Shaping a nanobody to a helical patch on a transposase zinc-ribbon protein

The surface that our binder covered was mostly helical, a patch of leucine, valine, phenylalanine and tyrosine side chains with a glutamate among them and polar loops alongside. It belonged to the transposase zinc-ribbon domain-containing protein of Ornithobacterium rhinotracheale, and the binder was a nanobody of 121 residues.

The target sequence was: MKSLENVFLETNLVDFAHMIQSDEDCKQFLVEYKWKEGFECHKCHHTAFQERKDHSRTCNKCSYTESPTAHTIFHKVKFGLTKSFFIAFEYFKYKNVDTTSISKIYDIRKSTAAHFVKKLEKVHCLNPNCTCH

The starting nanobody was: QVQLVESGGGLVQAGGSLRLSCAASGYLGGIIFMGWFRQAPGKEREGVAAMWDTSGNTLYADSVKGRFTISRDKGKNTVYLQMDSLKPEDTATYYCAALKLRPDGTTPFQWGQGTQVTVSS

The predicted pose of the binder on its target:
Amino acid sequence: MKSLENVFLETNLVDFAHMIQSDEDCKQFLVEYKWKEGFECHKCHHTAFQERKDHSRTCNKCSYTESPTAHTIFHKVKFGLTKSFFIAFEYFKYKNVDTTSISKIYDIRKSTAAHFVKKLEKVHCLNPNCTCH
Amino acid sequence: QVQLVESGGGLVQAGGSLRLSCAASGYLGGIIFMGWFRQAPGKEREGVAAMWDTSGNTLYADSVKGRFTISRDKGKNTVYLQMDSLKPEDTATYYCAALKLRPDGTTPFQWGQGTQVTVSS
């Protein structure tokens, strides 16, 4: 499975902007990314599930619920999923973003922007094709 | 809401140049990028060039790299597309677009009316 960084890099800005126009689109993107080959419960490995309105999947065996954002860089993002997707897209493309400008344009606190960019940096540096180490 | 008005289109011979302008007015807060799209008759609208409001980073379609240059004025209310070495296949209606964040998390494109560019062989 390709990393999210590589998937974002292979997507041009125009196509990305057409796909991602709301938090709903972001959730659907993550569902396709994570589960297009099938669902497997992280707790009990059962493959049957019920899909919830928010696109989370509840295991039919043990009732564990996994959100679309779980186990991704978008896990527990509170400032808006669409915002996080565009910040991530710019970061992965250029590897350098101005967190002050991000804070102003996206209307999120500087500390929140800085924390999220650090998450992106960590993911980039773990990519086997990364040159940062 | 934001209003986008394109200008600068026209008829030009292959190898020639044109400069498109896009003036933005209204409420400009929350714009993440501005850019240019084009649509030829019978084809889908495609992205040409974009500039990020956050960083000033630019992107170009492969078909226009090295020939087209996106820029903006000092006040950042006007975005330009300098088109050099024009080819007949660049013939299209060119649209200015802005991607704008909304408080509810939506990011609808805001579109201009379009300006025609025709490149004769």
């Amino acid at each position: 499975m390709k990393s999210l960084e590589n998937v974002f890099l292979e997507t041009n800005l125009v196509d990305f902007a057409h796909m991602i126009q709301s938090d709903e689109d972001c959730k659907q993107f993550l569902v396709e990314y994570k589960w297009k080959e099938g669902f497997e419960c992280h707790k009990c490995h059962h493959t049957a599930f019920q899909e919830r309105k928010d696109h989370s999947r509840t295991c039919n065996k043990c009732s564990y619920t996994e959100s679309p954002t779980a186990h991704t860089i978008f896990h527990k993002v509170k400032f808006g999923l669409t915002k996080s997707f565009f910040i991530a897209f710019e970061y992965f493309k250029y590897k350098n973003v101005d967190t002050t400008s991000i804070s102003k344009i996206y209307d999120i606190r500087k500390s929140t922007a800085a924390h999220f960019v650090k998450k992106l940096e960590k993911v980039h540096c773990l990519n086997p094709n990364c040159t940062c180490h | 809401q934001v209003q986008l008005v394109e200008s600068g289109g026209g008829l030009v011979q292959a190898g020639g140049s044109l400069r498109l302008s896009c003036a933005a007015s209204g409420y400009l807060g929350g714009i993440i990028f501005m850019g240019w799209f084009r649509q030829a008759p019978g084809k889908e609208r495609e992205g040409v060039a974009a500039m990020w409001d956050t960083s000033g980073n630019t992107l170009y379609a492969d078909s226009v790299k090295g020939r087209f240059t996106i820029s903006r004025d000092k006040g950042k209310n006007t975005v330009y597309l300098q088109m050099d070495s024009l080819k007949p296949e660049d013939t299209a209606t060119y649209y200015c677009a802005a991607l704008k964040l909304r408080p509810d998390g939506t990011t609808p494109f805001q579109w201009g009316q379009g300006t025609q560019v025709t490149v004769s062989s």

Every structure and outcome here came from computational prediction and comparison, and none was measured. Residues were numbered sequentially along each chain, without an antibody numbering scheme.

At the start, the binder's first loop, CDR1, lay against target Leu13, Phe86 and Tyr106. CDR2 gathered around target Glu90 and Tyr94, while CDR3 reached from target Ala17 and His18 to Phe86 and Tyr106. Each mutant was built on, and compared with, the best design so far, which I'll call the template.

Consider first Trp52His in CDR2 with Thr107Met in CDR3, a pair predicted to worsen binding greatly. Binder Trp52 had rested against target Leu13, Phe86, Phe89, Glu90 and Tyr94, whereas Thr107 only grazed target Gln21. The mutant could not be placed reliably on the target. A smaller, more polar histidine may have suited that greasy patch poorly, but the swaps were not separated.

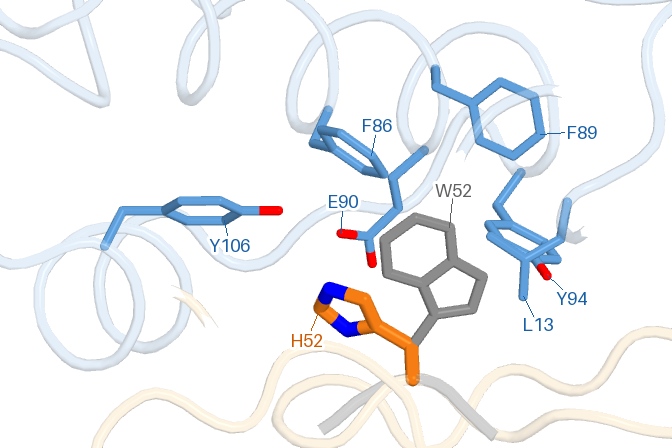
Trp52His beside target Leu13, Phe86, Phe89, Glu90 and Tyr94, with the old side chain gray, the new one orange and the target's residues blue. These views use one predicted model apiece and draw its polar contacts as dashes; only those that persist from model to model count as bonds in the text.

In terms of binding the target, Gly30Asn and Phe33Arg in CDR1, with Phe109Leu in CDR3, were predicted to make the binder far inferior to the template. Binder Phe33 had touched target Leu13, and Phe109 had covered target Ala17 and His18, while Gly30 had hardly any contact. Again no trustworthy arrangement emerged. Putting a charge beside a leucine was one plausible cost among the three changes.

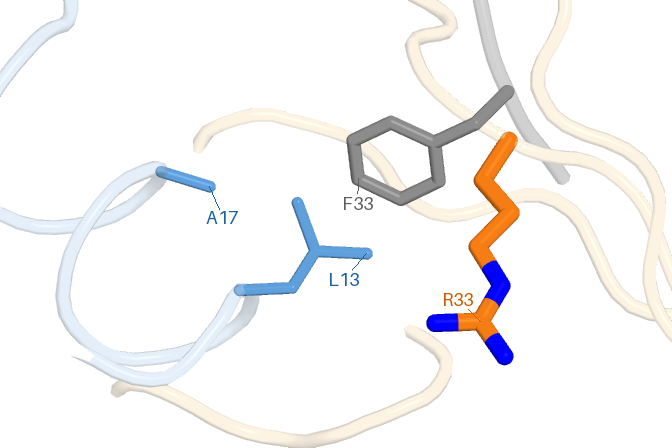
Phe33Arg beside target Leu13 and Ala17.

Our model estimated that Ser55Gly, in CDR2, did not appreciably change binding. The serine's hydrogen bond to target Glu90 disappeared, while elsewhere binder Leu101 met target Lys83 and binder Thr107 met target Phe86. That hydrogen bond was apparently dispensable or easily compensated. The starting design remained the template.

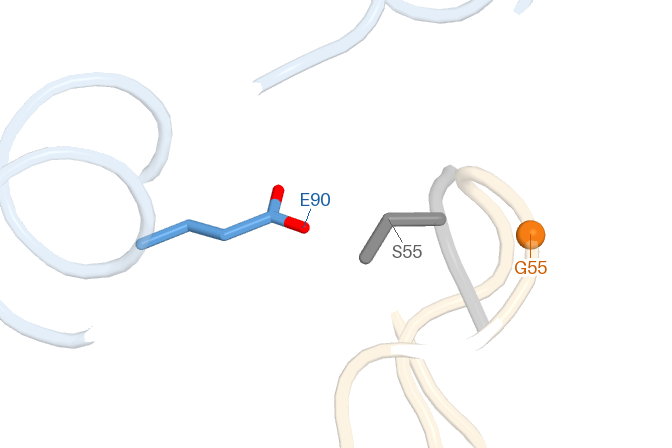
Ser55Gly beside target Glu90.

Relative to the template, Trp52Phe made the nanobody a better predicted binder. The smaller ring kept target Leu13, Phe89, Glu90 and Tyr94 but let go of Phe86. Binder Leu101 and Thr107 gained the same contacts as in the neutral glycine mutant, so those alone hardly explained the gain. Perhaps phenylalanine fitted more comfortably than tryptophan while supplying a nonpolar face that histidine lacked. This mutant became the template.

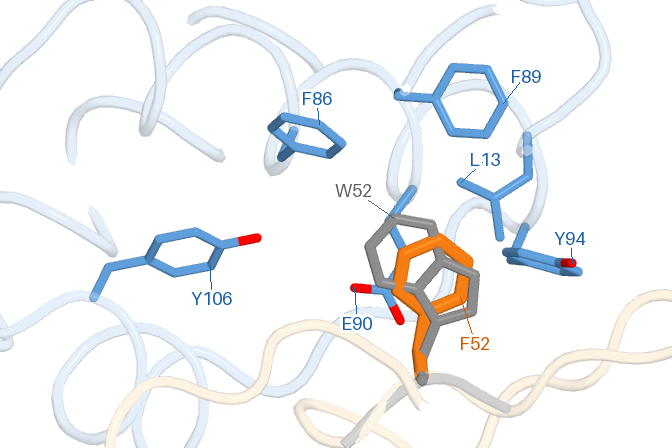
Trp52Phe among target Leu13, Phe86, Phe89, Glu90 and Tyr94.

The computed effect of Ser55Tyr on binding was negative. The tyrosine gave up the hydrogen bond to target Glu90 and leaned on the target loop at Asn96 and Asp98, and binder Thr54 lost touch with target Ile102. Since glycine had shed the same bond harmlessly, the likelier trouble was bulk nudging CDR2 out of place. Serine stayed.

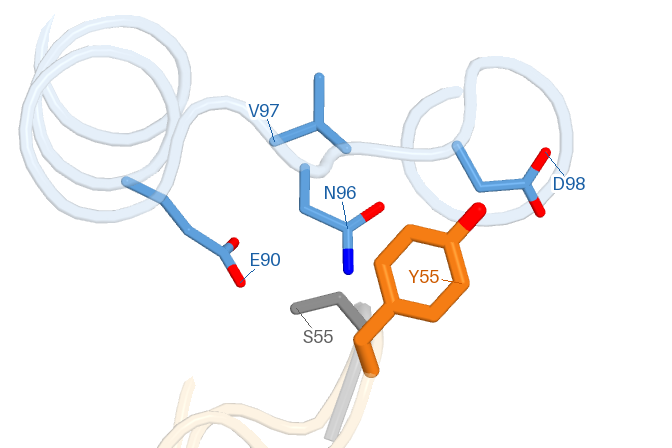
Ser55Tyr with target Glu90, Asn96, Val97 and Asp98.

Consider next Gly29Pro, Asp53Met and Thr106Ser, one swap in each loop, which together improved predicted binding. Their own contacts did not explain it. Before and after, binder position 29 had no lasting partner, 53 only brushed target Ile105, and 106 only brushed target Gln21 and Ser22. Binder Ser55, however, left target Glu90 to lie against Val97 and hydrogen-bond to the backbone of Asp98. The benefit may have come through loop shape, and all three swaps entered the template with none singled out.

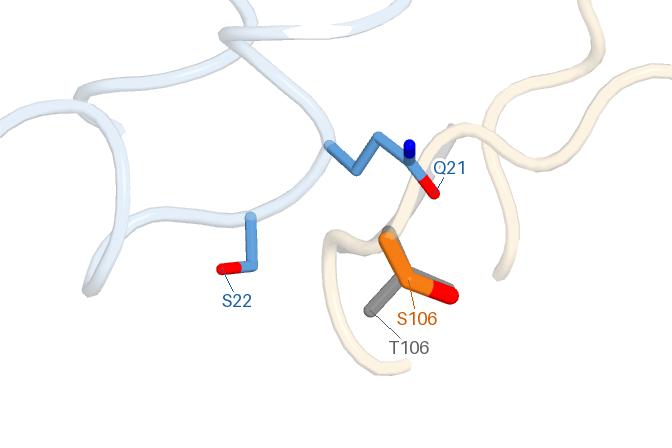
Thr106Ser near target Gln21 and Ser22.

In terms of predicted binding, Thr54Ser in CDR2 left the binder on par with the template. Serine preserved the hydrogen bond to target Glu90 and the backbone hydrogen bond with Ser101. It still touched target Ile102 and now lay against Ser101, though it no longer reached Ile105 or Tyr106. This suggested that the hydroxyl mattered more than the methyl group. The template kept threonine.

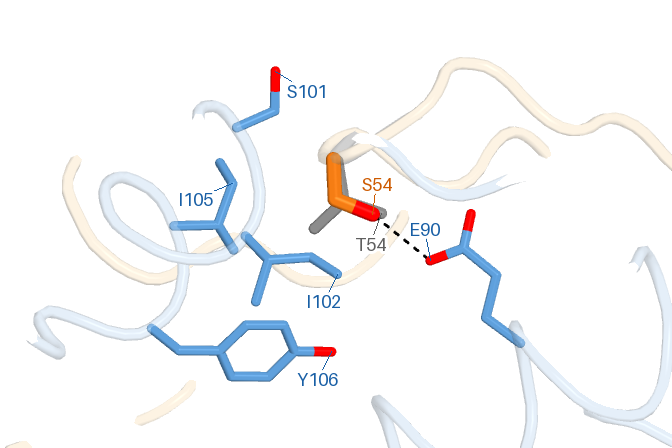
Thr54Ser among target Glu90, Ser101, Ile102, Ile105 and Tyr106.

Our model estimated that Ile32Tyr, in CDR1, sharply diminished binding. Both side chains lay against target Phe86 and Tyr106, and the only loss was between binder Phe33 and target Ala17, which seemed little for so large a drop. Possibly the space beside those aromatic rings suited a compact aliphatic group and could not comfortably hold a long phenol.

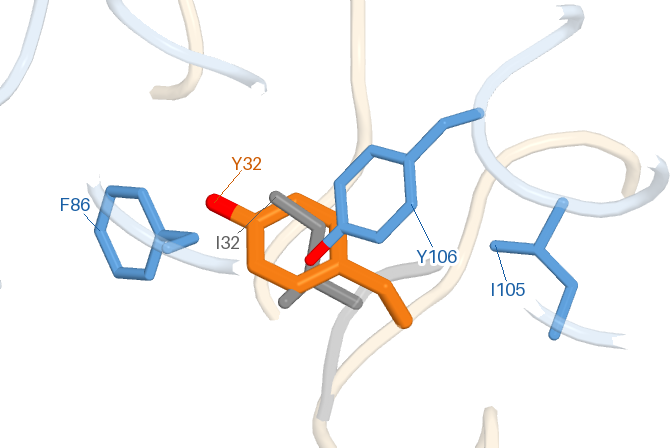
Ile32Tyr beside target Phe86, Ile105 and Tyr106.

Relative to the template, Ile32Val, Phe33Leu and Ser55Thr together made a far poorer binder in the prediction. Binder Val32 kept target Tyr106 but lost Phe86, and binder Leu33 kept target Leu13 but lost Ala17. Binder Thr55 hydrogen-bonded to target Glu90 in place of the Asp98 backbone. Thinner hydrophobic packing by CDR1 was a reasonable explanation, although the threonine could have contributed.

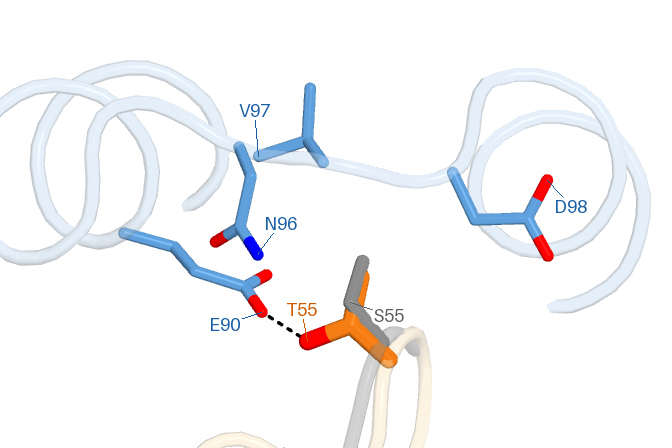
Ser55Thr with target Glu90, Asn96, Val97 and Asp98.

The modelled effect of Asn57Phe in CDR2, with Leu99Ile and Leu101Tyr in CDR3, was strongly negative. In the template, binder Asn57 hydrogen-bonded to target Glu90 and the backbone of Asn96. Phenylalanine, with no polar group on its ring, simply rested on target Lys93 and Tyr94. Binder Ile99 retained target Ala17 and Phe86, but Tyr101 lost target Tyr106, and binder Phe52 came away from target Leu13 and Tyr94. Losing a polar anchor may have unsettled CDR2, though the blame could not be assigned to one swap.

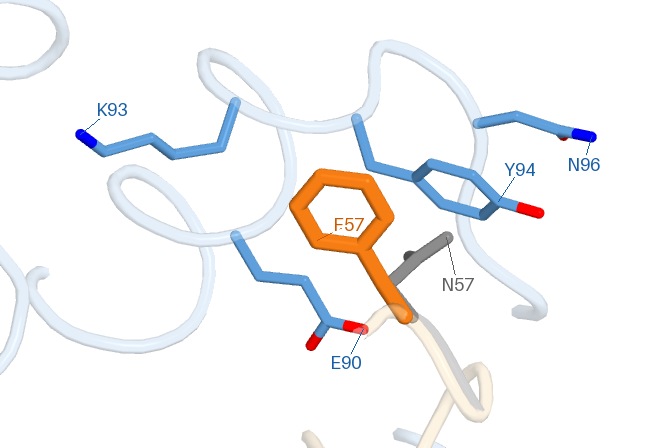
Asn57Phe with target Glu90, Lys93, Tyr94 and Asn96.

Consider Leu99Asn on its own, which was predicted to worsen binding. The leucine had nestled against target Ala17 and Phe86, whereas asparagine scarcely reached Phe86. A new backbone hydrogen bond between binder Gly30 and target Ile105 did not make up the difference. An amide of roughly leucine's size was presumably a poor partner for this nonpolar surface.

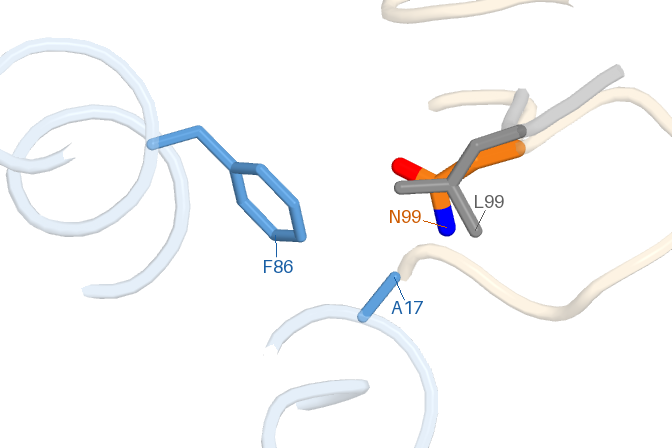
Leu99Asn beside target Ala17 and Phe86.

In terms of computed binding, Thr107Gly made the binder inferior to the template. By this stage the threonine touched target Thr82, hydrogen-bonded to the backbone of Ile20, and paired its own backbone with that of Gln21. Glycine kept only the backbone pairing, and binder Leu99 slipped off target Ala17. Removing the side chain probably left CDR3 less well supported.

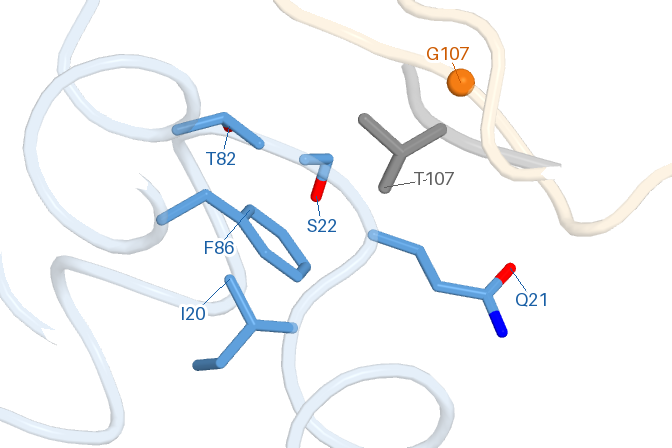
Thr107Gly with target Ile20, Gln21, Ser22, Thr82 and Phe86.

Our model estimated that Thr107Ile diminished binding too. Isoleucine made contact with target Thr82 and Phe86 but lost the hydrogen bonds to Ile20 and Gln21. Taken with the glycine result, this suggested that the position favored a small, branched, polar side chain, for which extra hydrophobic contact was no substitute. The template was unchanged.

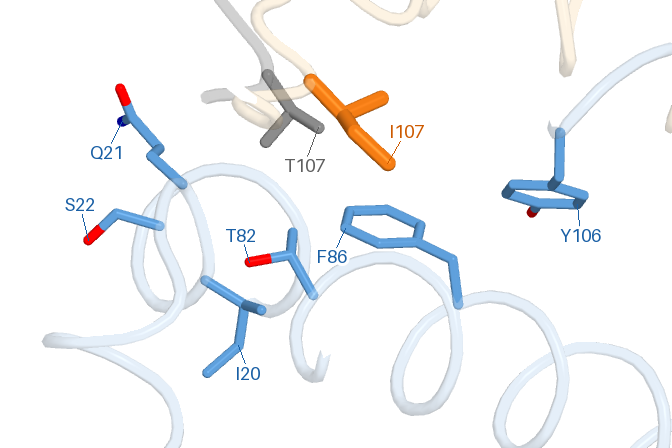
Thr107Ile with target Ile20, Gln21, Thr82 and Phe86.

Relative to the template, Gly30His in CDR1 with Pro108Ala in CDR3 gave a better predicted binder. Where glycine had merely skimmed target Ile105, histidine hydrogen-bonded to the backbone of Lys104 and Ile105 and lay against Asp107. Binder position 108 had no stable contact either way, and binder Thr107 lost its bond to target Ile20, so that bond was evidently not essential. Histidine's hold on the end of a helix, where backbone carbonyls are often free, was the most visible explanation, but it was not tested alone. Both swaps were carried forward.

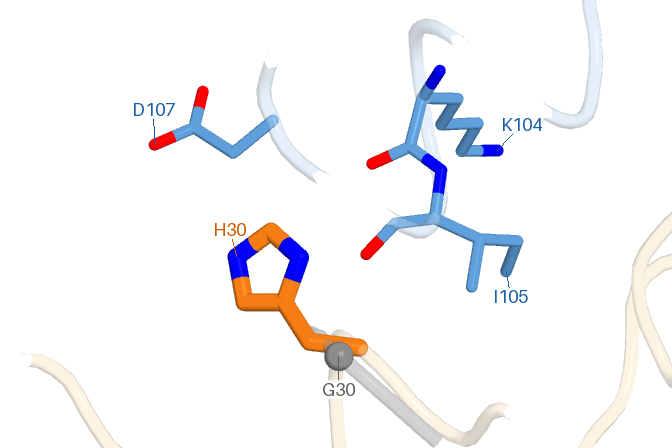
Gly30His beside target Lys104, Ile105 and Asp107.

The predicted effect of Phe33Met, Ser55Asn and Ser106Pro on binding was strongly negative. Binder Met33 kept target Leu13 and traded Ala17 for Phe86, Asn55 added a hydrogen bond to the backbone of target Asn96, and Pro106 loosened the contact that serine by then made with target Ser22. Elsewhere, binder Thr54 lost target Tyr106 and binder Phe109 lost target His18. The missing ring, the larger residue at 55 or a constrained CDR3 could each have been responsible, and none of the swaps was kept.

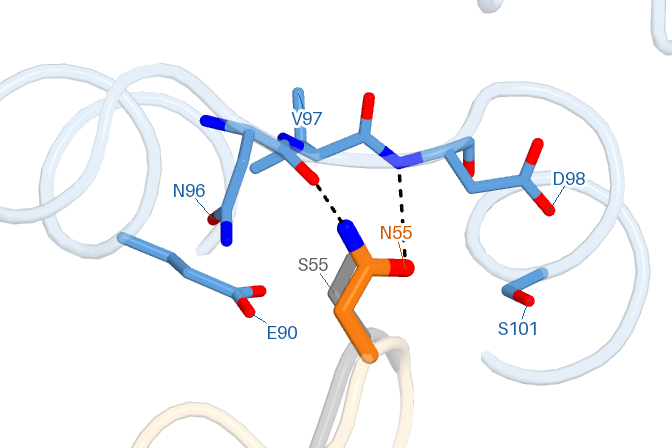
Ser55Asn with target Glu90, Asn96, Val97, Asp98 and Ser101.

The best design overall therefore carried Gly29Pro, Gly30His, Trp52Phe, Asp53Met, Thr106Ser and Pro108Ala. It was predicted to bind far better than the starting nanobody, and its interface was modelled with confidence.

Its sequence was: QVQLVESGGGLVQAGGSLRLSCAASGYLPHIIFMGWFRQAPGKEREGVAAMFMTSGNTLYADSVKGRFTISRDKGKNTVYLQMDSLKPEDTATYYCAALKLRPDGSTAFQWGQGTQVTVSS

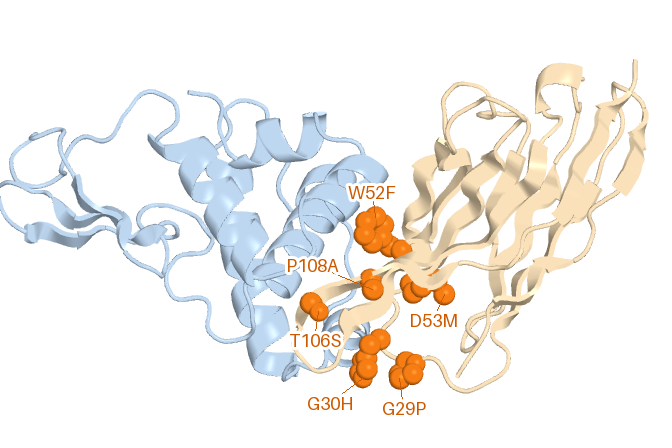
The whole final complex, with the target pale blue, the binder pale orange and the side chains that differ from the start as orange spheres.

So what did this target want from a binder? The predictions favored a closely fitted hydrophobic core over target Leu13, Ala17, Phe86, Phe89, Tyr94 and Tyr106. On the binder, that meant phenylalanine over tryptophan at 52, isoleucine over tyrosine at 32, and leucine over asparagine at 99. Binder Phe33, Leu101 and Phe109 also belonged to this core, although they were only ever changed alongside other residues.

Around the core, the predictions favored polar side chains that reached target Glu90 or exposed backbone. The binder did well with a small hydroxyl-bearing residue at 54, a small residue at 55 and threonine at 107, and, on the weaker evidence of combined swaps, asparagine at 57 and histidine at 30. The predictions disfavored bulky rings at binder positions 32 and 55, polar replacements within the core, and either glycine or isoleucine at 107. They also gave little reason to chase an extra hydrogen bond at the rim if it came at the expense of packing in the middle.